Designing a nanobody against a molybdenum cofactor guanylyltransferase

An aspartate sits between an isoleucine and a leucine along one helix of our target, a charge amid greasy side chains. The target is a probable molybdenum cofactor guanylyltransferase from the Bacteroidota/Chlorobiota group, and the binder is a nanobody. All structures and binding effects here are predicted from computer-generated interfaces, not measured.

Target sequence: MKKDITGIILCGGKSSRMQTNKALLKISGKPVIEIIAERLKSIFNVVLISTNDSKKYNFLNLPLVNDIINDKGPLGGIYSALKLSTTEKNFIISCDMPLINVELIKYLINLNSDKAILLPKSKGRIHQLCGVYSKSVISIIEDVFNLSQVNKSIKGSVYELIEIVPTNLIDVEHLPFYDENQFLNMNSPEDYELIKNIYENQ

Starting binder: EVQLQESGGGLVQAGGSLRLSCAASGSISDFVSTGWYRQAPGKQREVVAVIYGKGKAVYVDSVKGRFTISRDNAKNTVYLQMNSLKPEDTAVYYCNVKLLVSSLFPEWGKGTLVTVSS

This is the structural model for those sequences.
């Protein structure tokens, strides 16, 4: 059990393309959020849920974190969770990635990195909500939010944080446990059916 | 501990230019960001420009195209070139830095006063 890194599940985004709370959709009889939480609990001593709807997730018996700053998207959830976390390094994952591989998570958290952010990269994409974030970025996130109030070209996105904070990008395509499906995001009913089929045919 | 010294302020006519300097006691290449901030009388301190360790510069919209932030790592100095100055740019200007290993700003310095007369 990792005691020096907190696992954080981000589950605060709006599901505009889905009519229901996607984190509570079931795969093999389990809510998606529970699948992800069980995987993180197998690795981390502490697991937090970042959400604005704590009542929906009480059944997980995990600490819950509300957004401190409303309407700031995933970066707001990261900020709020990092502020509450008691560990310098934190593994952050979106609640829409139920196929995430435990071996990939273990690989990422055990890498030696002097960078404040460490993220996997595959197929030309940076997987922003599947990686290690240091509490040291809290003040930089605050800067991004403050700048977004006075510079209209700044949206307050996770990508904007990654552009300004030293980040270790890890090419994961060559790893023996690599499977691009683990990065599938459940953003639509079609994604849900695809992910459910993959999960249930393992 | 990082110590910062602002200089280059003064009185200037509207439309004029000034160059502010910020000398740091530590290596500025070790900072994730270095920024210029200003406080007008009766106002809160606000960000003006920030330059990040990767070299990206960001400006408040009111100074875009008029102000340029830059740094000289060899001299441990950050600059703010202010052109086309307006009376609303009148303020005490401060520099500050951020480190990855600390969420705390160094203590603010005394700043340097910029007065723009119409």
């Amino acid at each position: 059990m990792k005691k020096d890194i907190t696992g954080i599940i981000l589950c605060g985004g709006k599901s505009s393309r889905m009519q229901t709370n996607k984190a509570l959709l079931k795969i093999s009889g389990k809510p998606v959020i529970e699948i992800i939480a069980e995987r993180l609990k197998s690795i981390f001593n502490v697991v937090l849920i970042s959400t604005n709807d704590s009542k929906k997730y009480n059944f997980l018996n995990l600490p819950l974190v509300n957004d401190i700053i409303n309407d700031k998207g995933p970066l707001g959830g990261i900020y709020s969770a990092l502020k509450l976390s008691t560990t310098e390094k934190n593994f952050i994952i979106s609640c829409d990635m139920p196929l995430i591989n435990v071996e990939l998570i273990k690989y990422l958290i055990n890498l030696n990195s002097d960078k404040a952010i460490l993220l996997p990269k595959s197929k030309g994409r940076i997987h922003q909500l599947c990686g290690v974030y240091s509490k040291s970025v809290i003040s930089i996130i605050e800067d991004v939010f403050n700048l977004s109030q006075v510079n209209k070209s700044i949206k307050g996105s996770v990508y904007e944080l990654i552009e300004i904070v030293p980040t270790n990008l890890i090419d994961v395509e060559h790893l023996p446990f690599y499977d691009e499906n683990q990065f599938l995001n459940m953003n639509s009913p079609e994604d849900y059916e695809l992910i459910k089929n993959i999960y249930e045919n393992q | 501990e990082v110590q910062l010294q602002e200089s280059g302020g003064g009185l200037v006519q509207a439309g004029g230019s000034l160059r502010l300097s910020c000398a740091a006691s530590g290596s500025i290449s070790d900072f994730v960001s270095t920024g210029w901030y200003r406080q007008a009388p009766g106002k809160q301190r606000e960000v003006v420009a920030v330059i990040y360790g990767k070299g990206k510069a960001v400006y408040v919209d009111s100074v875009k195209g008029r102000f340029t932030i830059s740094r000289d790592n060899a001299k441990n100095t950050v600059y703010l070139q202010m052109n086309s100055l307006k009376p609303e740019d009148t303020a005490v200007y401060y520099c500050n830095v951020k480190l990855l290993v600390s969420s705390l700003f160094p203590e603010w310095g005394k700043g340097t006063l910029v007065t723009v007369s119409s």

Numbering runs sequentially along each chain, without an antibody scheme. The aspartate is the target's D143, flanked by I140 and L147. At the start, binder K98 in CDR3 forms a salt bridge with it, and V32 in CDR1 rests on target I140. In CDR2, Y52 lies against target I164 and K56 pairs with target E163. Every change below is to the binder.

Trial 1 makes S33V+Y59W, and predicted affinity falls relative to the starting design. S33 in CDR1 had no steady contact, while Y59 in CDR2 hydrogen-bonded through its backbone to target N151. Tryptophan could in principle keep that bond, but the variant has no reliable placement, so the cause is unclear.

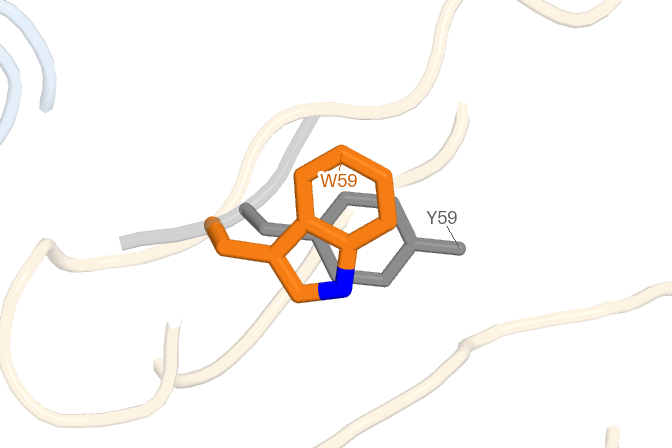
Y59W, with no target residue near enough to draw; close-ups show old side chains in gray, new ones in orange and target residues in blue. The close-ups each come from a single predicted structure, whose polar contacts are dashed; some don't hold up in repeat predictions, and the text doesn't count them.

In trial 2, simulations have V32L+K54P binding more favorably than the starting design. The longer L32 reaches beyond target I140 to S136 and P166. In CDR2, proline gives up lysine's hydrogen bonds to the backbone of target I162 and V165 and nestles against I164, V165 and P166. Nonpolar contact plausibly suits this patch. Both changes carry forward.

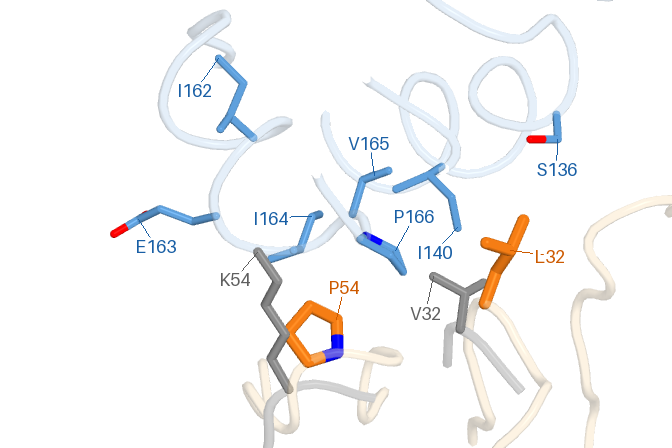
K54P and V32L beside target S136, I140 and I162 through P166.

Once trial 3 makes Y52L+L100I, the modelled interaction is weaker than in the best design so far. Y52 had lain against target I140 and I164 and hydrogen-bonded to D143, while L100 in CDR3 touched target A116. Leucine has neither tyrosine's ring nor its hydroxyl, which may matter, though no dependable complex emerges to show it.

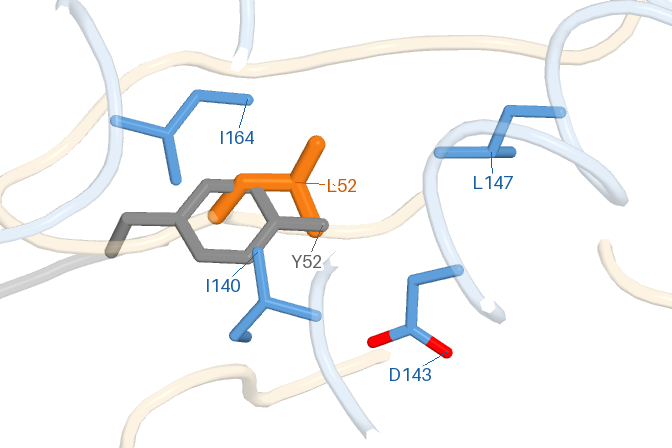
Y52L near target I140, D143, L147 and I164.

With L32W+Y52V in trial 4, the predicted association deteriorates sharply. The model cannot place this binder with confidence. Tryptophan may crowd the space leucine filled among target S136, I140 and P166, and valine may be too short to replace tyrosine's contacts.

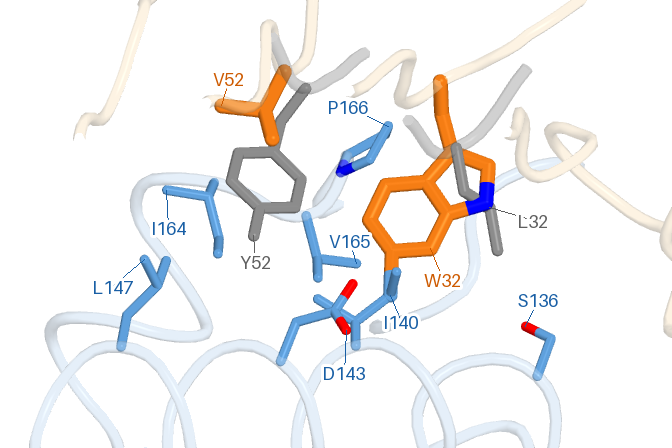
L32W and Y52V near target S136, I140, D143, I164 and P166.

Given G53N+S102G in trial 5, the model expects improved binding. In CDR2, glycine only grazed target I164, whereas asparagine has a side chain to lay against P166. Position 102 in CDR3 makes no steady contact either way, though binder K98 gains a hydrogen bond to the backbone of target S139. We keep both changes, unable to divide the credit.

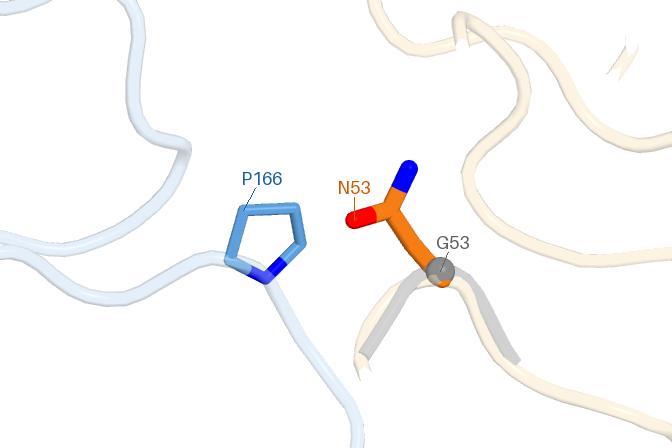
G53N beside target P166.

For V58E+L104G in trial 6, predicted affinity stays about level. CDR2 position 58 trades contact with target L147 for I154. In CDR3, L104 only brushed the target, while glycine makes a backbone hydrogen bond to S139. Other hydrogen bonds appear, but the one from binder Y52 to target D143 goes, so gains and losses may cancel. Neither change is kept.

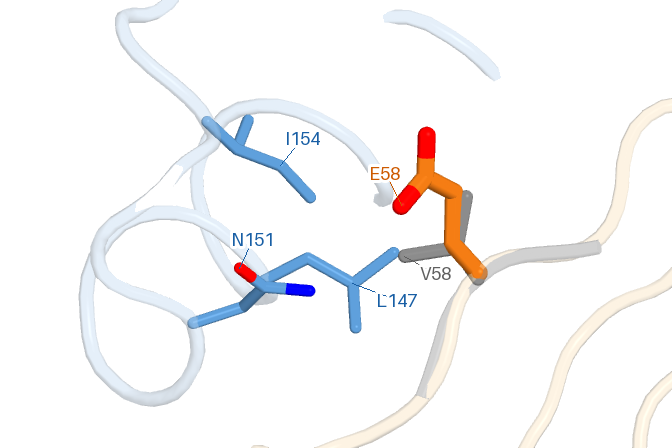
V58E near target L147, N151 and I154.

In trial 7, simulations favor N53M+P54L+L100H over the best design so far. L54 covers target I164 and P166, M53 only skims P166, and H100 loses the contact with A116. Elsewhere, binder K56, V58 and V101 gain contact with target E163, I154 and S136 respectively, while L32 and Y52 lose some. These mixed contacts do not clearly explain the gain. All three changes carry forward.

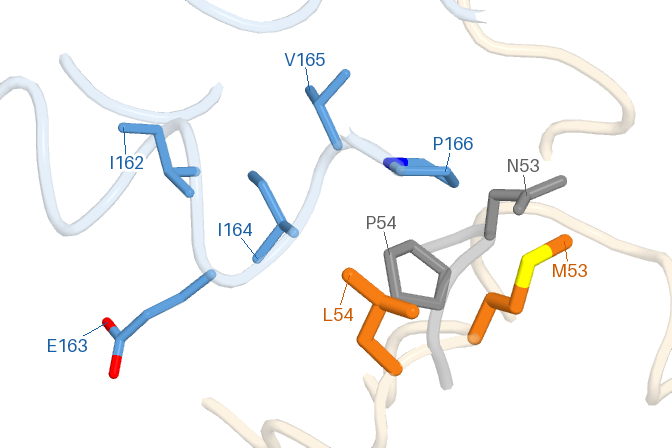
P54L and N53M beside target I162 through P166.

Once trial 8 makes L32I+V101M, the modelled interaction is badly undermined. Isoleucine still meets target I140, but binder K98 no longer does. In CDR3, valine touched target S136, V137 and V165, and methionine retains only S136, suggesting that a compact, branched side chain fits better there.

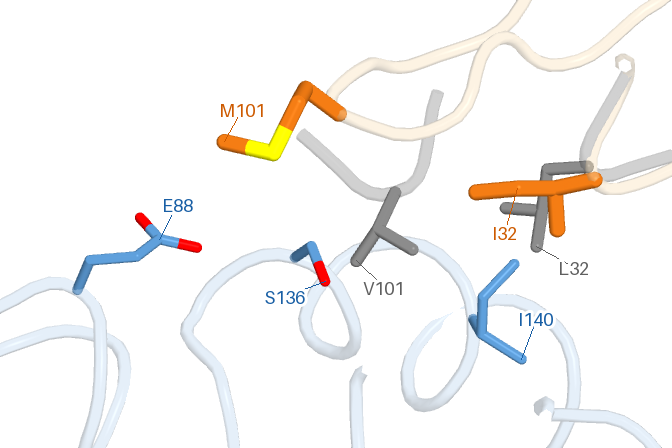
V101M and L32I near target E88, S136 and I140, with the old binder laid onto the new pose.

With Y52F+L104G in trial 9, the predicted association worsens greatly. Phenylalanine touches target I140, D143 and L147 as well as tyrosine's I164, and position 104 stays out of steady contact. However, binder K56 loses packing against target E163, and V101 leaves S136 and V137. More contact at one position need not make a better interface.

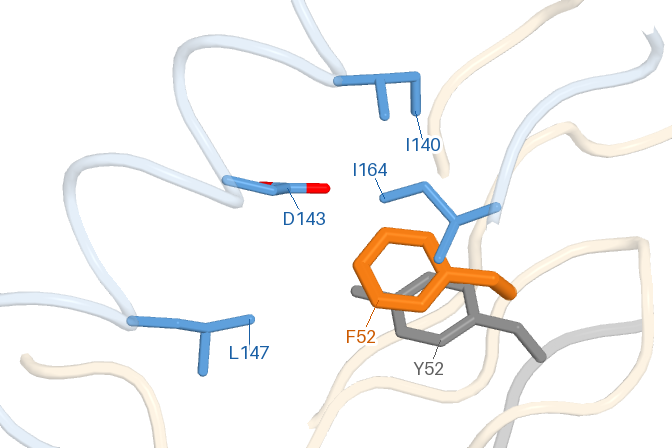
Y52F among target I140, D143, L147 and I164.

Given Y52F+L54P+V58E in trial 10, the model expects diminished binding. F52 spreads over the same residues as in the previous trial, and binder K56 and V101 again lose contacts. Proline keeps target I164 but drops P166. Glutamate retains valine's contacts with target L147 and I154, although it brings a charge to a greasy surface.

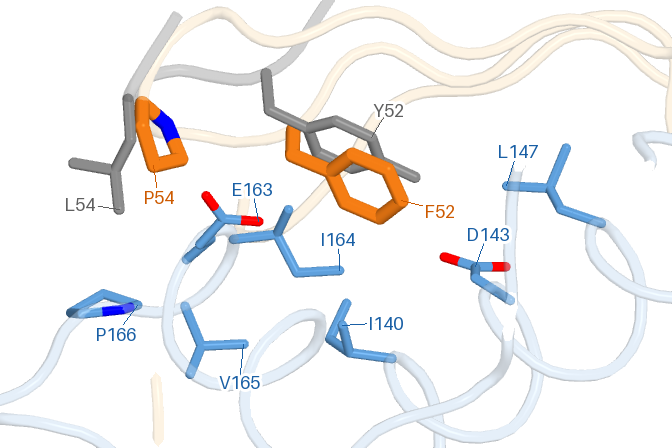
Y52F and L54P near target I140, D143, L147, I164 and P166.

For L54M+K56H in trial 11, predicted affinity falls steeply. Methionine holds target P166 but lets go of I164. Lysine had lain along target E163 and I164 and formed a salt bridge with E163, which histidine hardly reaches. Being shorter and mostly uncharged, histidine is probably a poor partner for that acid.

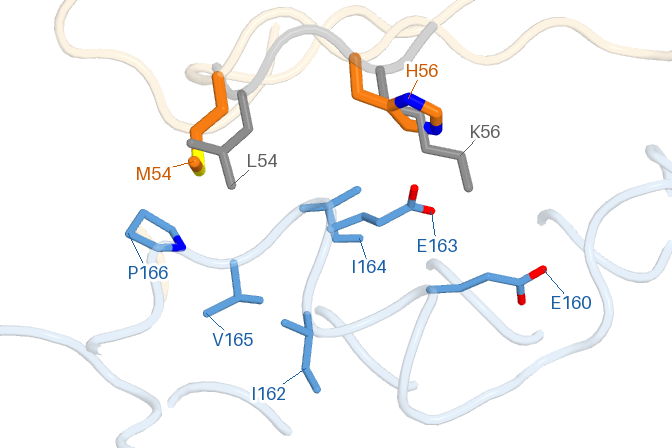
L54M and K56H near target E163, I164 and P166.

In trial 12, simulations have Y52W+L54W binding far less favorably than the best design so far. Both original residues rested on target I164, and L54 also on P166. Two tryptophans may be too bulky here, but without a trustworthy pose that is a guess.

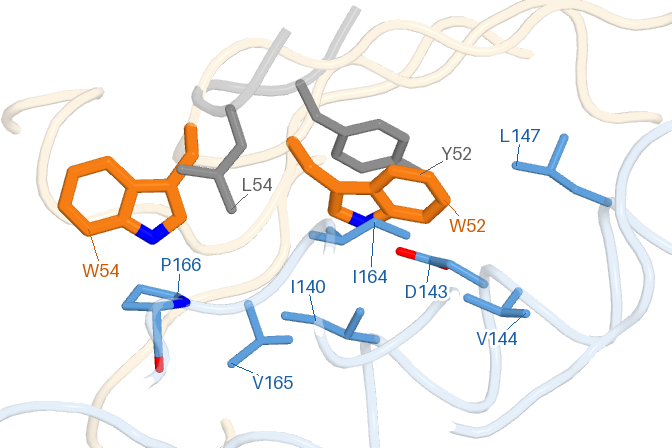
L54W and Y52W near target D143, L147, I164 and P166.

Once trial 13 makes V58F+P106R, the modelled interaction is strengthened. Phenylalanine keeps valine's contacts with target L147 and I154 and extends to I164, spanning a hydrophobic cluster. In CDR3, proline had no steady contact, whereas arginine joins binder K98 in pairing with target D143. Binder V50 also settles against target L147. Either change could account for the gain, and both carry forward.

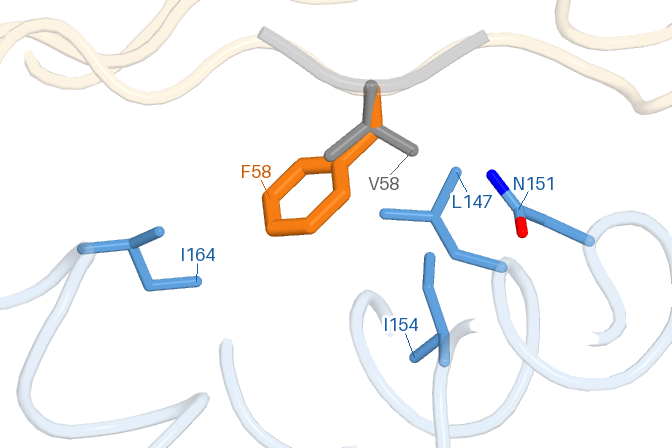
V58F among target L147, N151, I154 and I164.

With F58L+R106Y in trial 14, the predicted association deteriorates severely. Leucine keeps target L147 and I154 but misses I164. Uncharged tyrosine loses the salt bridge to target D143 and only grazes S139 and E142. The binder shifts, and its L32 and K98 come off target I140. Removing both of the previous trial's new contacts probably explains much of the loss.

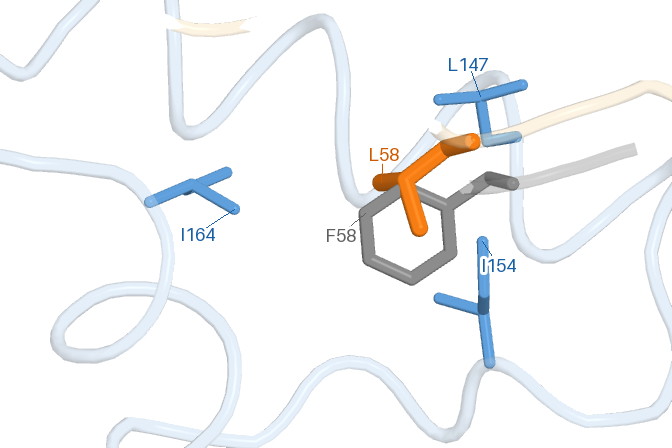
F58L near target L147, I154 and I164.

Given F58L+K98W in trial 15, the model expects greatly diminished binding and finds no convincing pose. F58 had spanned the hydrophobic cluster, and K98 lay on target I140 while pairing with D143. Tryptophan cannot supply that charge, and leucine offers less surface than phenylalanine, so either may contribute.

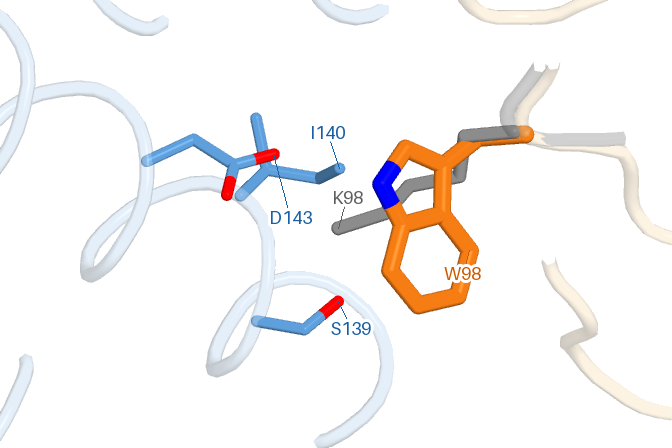
K98W near target S139, I140 and D143, with the variant laid onto the earlier design's pose.

For K56H+Y59R in trial 16, predicted affinity drops far below the best design so far. K56 had paired with target E163, and the backbone of Y59 had bonded to target N151. The new placement is too uncertain to read, but the result, like trial 11, is consistent with position 56 needing its charge.

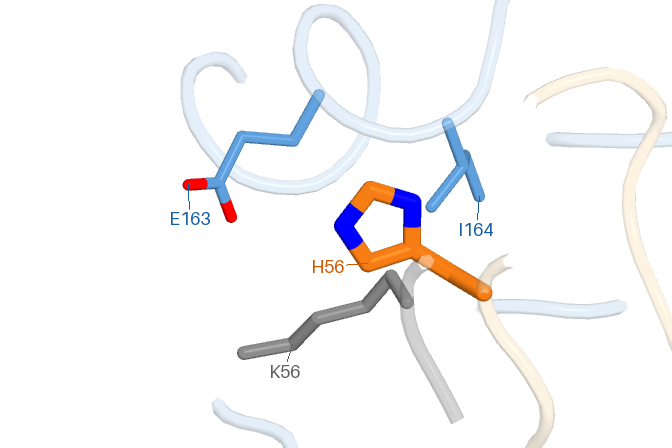
K56H beside target E163 and I164.

In trial 17, simulations have Y52L+L54M binding much less favorably. Y52 and L54 had shared target I164, with L54 also covering V165 and P166. No reliable complex forms in the model, so we can only suspect that this patch is sensitive to side-chain shape.

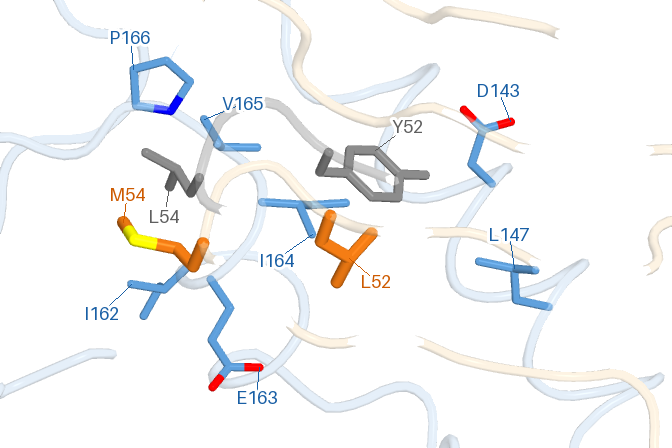
L54M and Y52L near target D143, L147 and I164 through P166.

The best design overall comes from trial 13. It carries V32L+G53M+K54L+V58F+L100H+S102G+P106R relative to the start, has a confidently modelled interface and is predicted to bind far better.

Final binder: EVQLQESGGGLVQAGGSLRLSCAASGSISDFLSTGWYRQAPGKQREVVAVIYMLGKAFYVDSVKGRFTISRDNAKNTVYLQMNSLKPEDTAVYYCNVKLHVGSLFREWGKGTLVTVSS

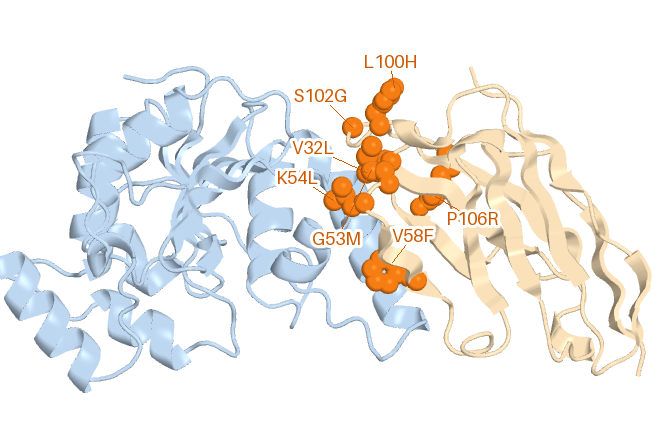
The whole final complex, with the target in pale blue, the binder in pale orange and side chains that differ from the start as orange spheres.

For this target, the predictions favor nonpolar coverage supported by positive charge. On the binder, that means leucine at 32 against target I140, leucine at 54 across I164 to P166, phenylalanine at 58 spanning L147, I154 and I164, and compact valine at 101 against S136, V137 and V165. Binder K98 and R106 pair with target D143, and K56 with E163, while Y59 and D61 hydrogen-bond along the target's V150 to K152 stretch.

The predictions also favor keeping tyrosine at binder position 52, since every variant replacing it fares worse. They argue against removing those positive charges, shrinking F58, or crowding positions 32, 52 and 54 with tryptophan. Because changes always come in groups, each of these preferences remains an inference.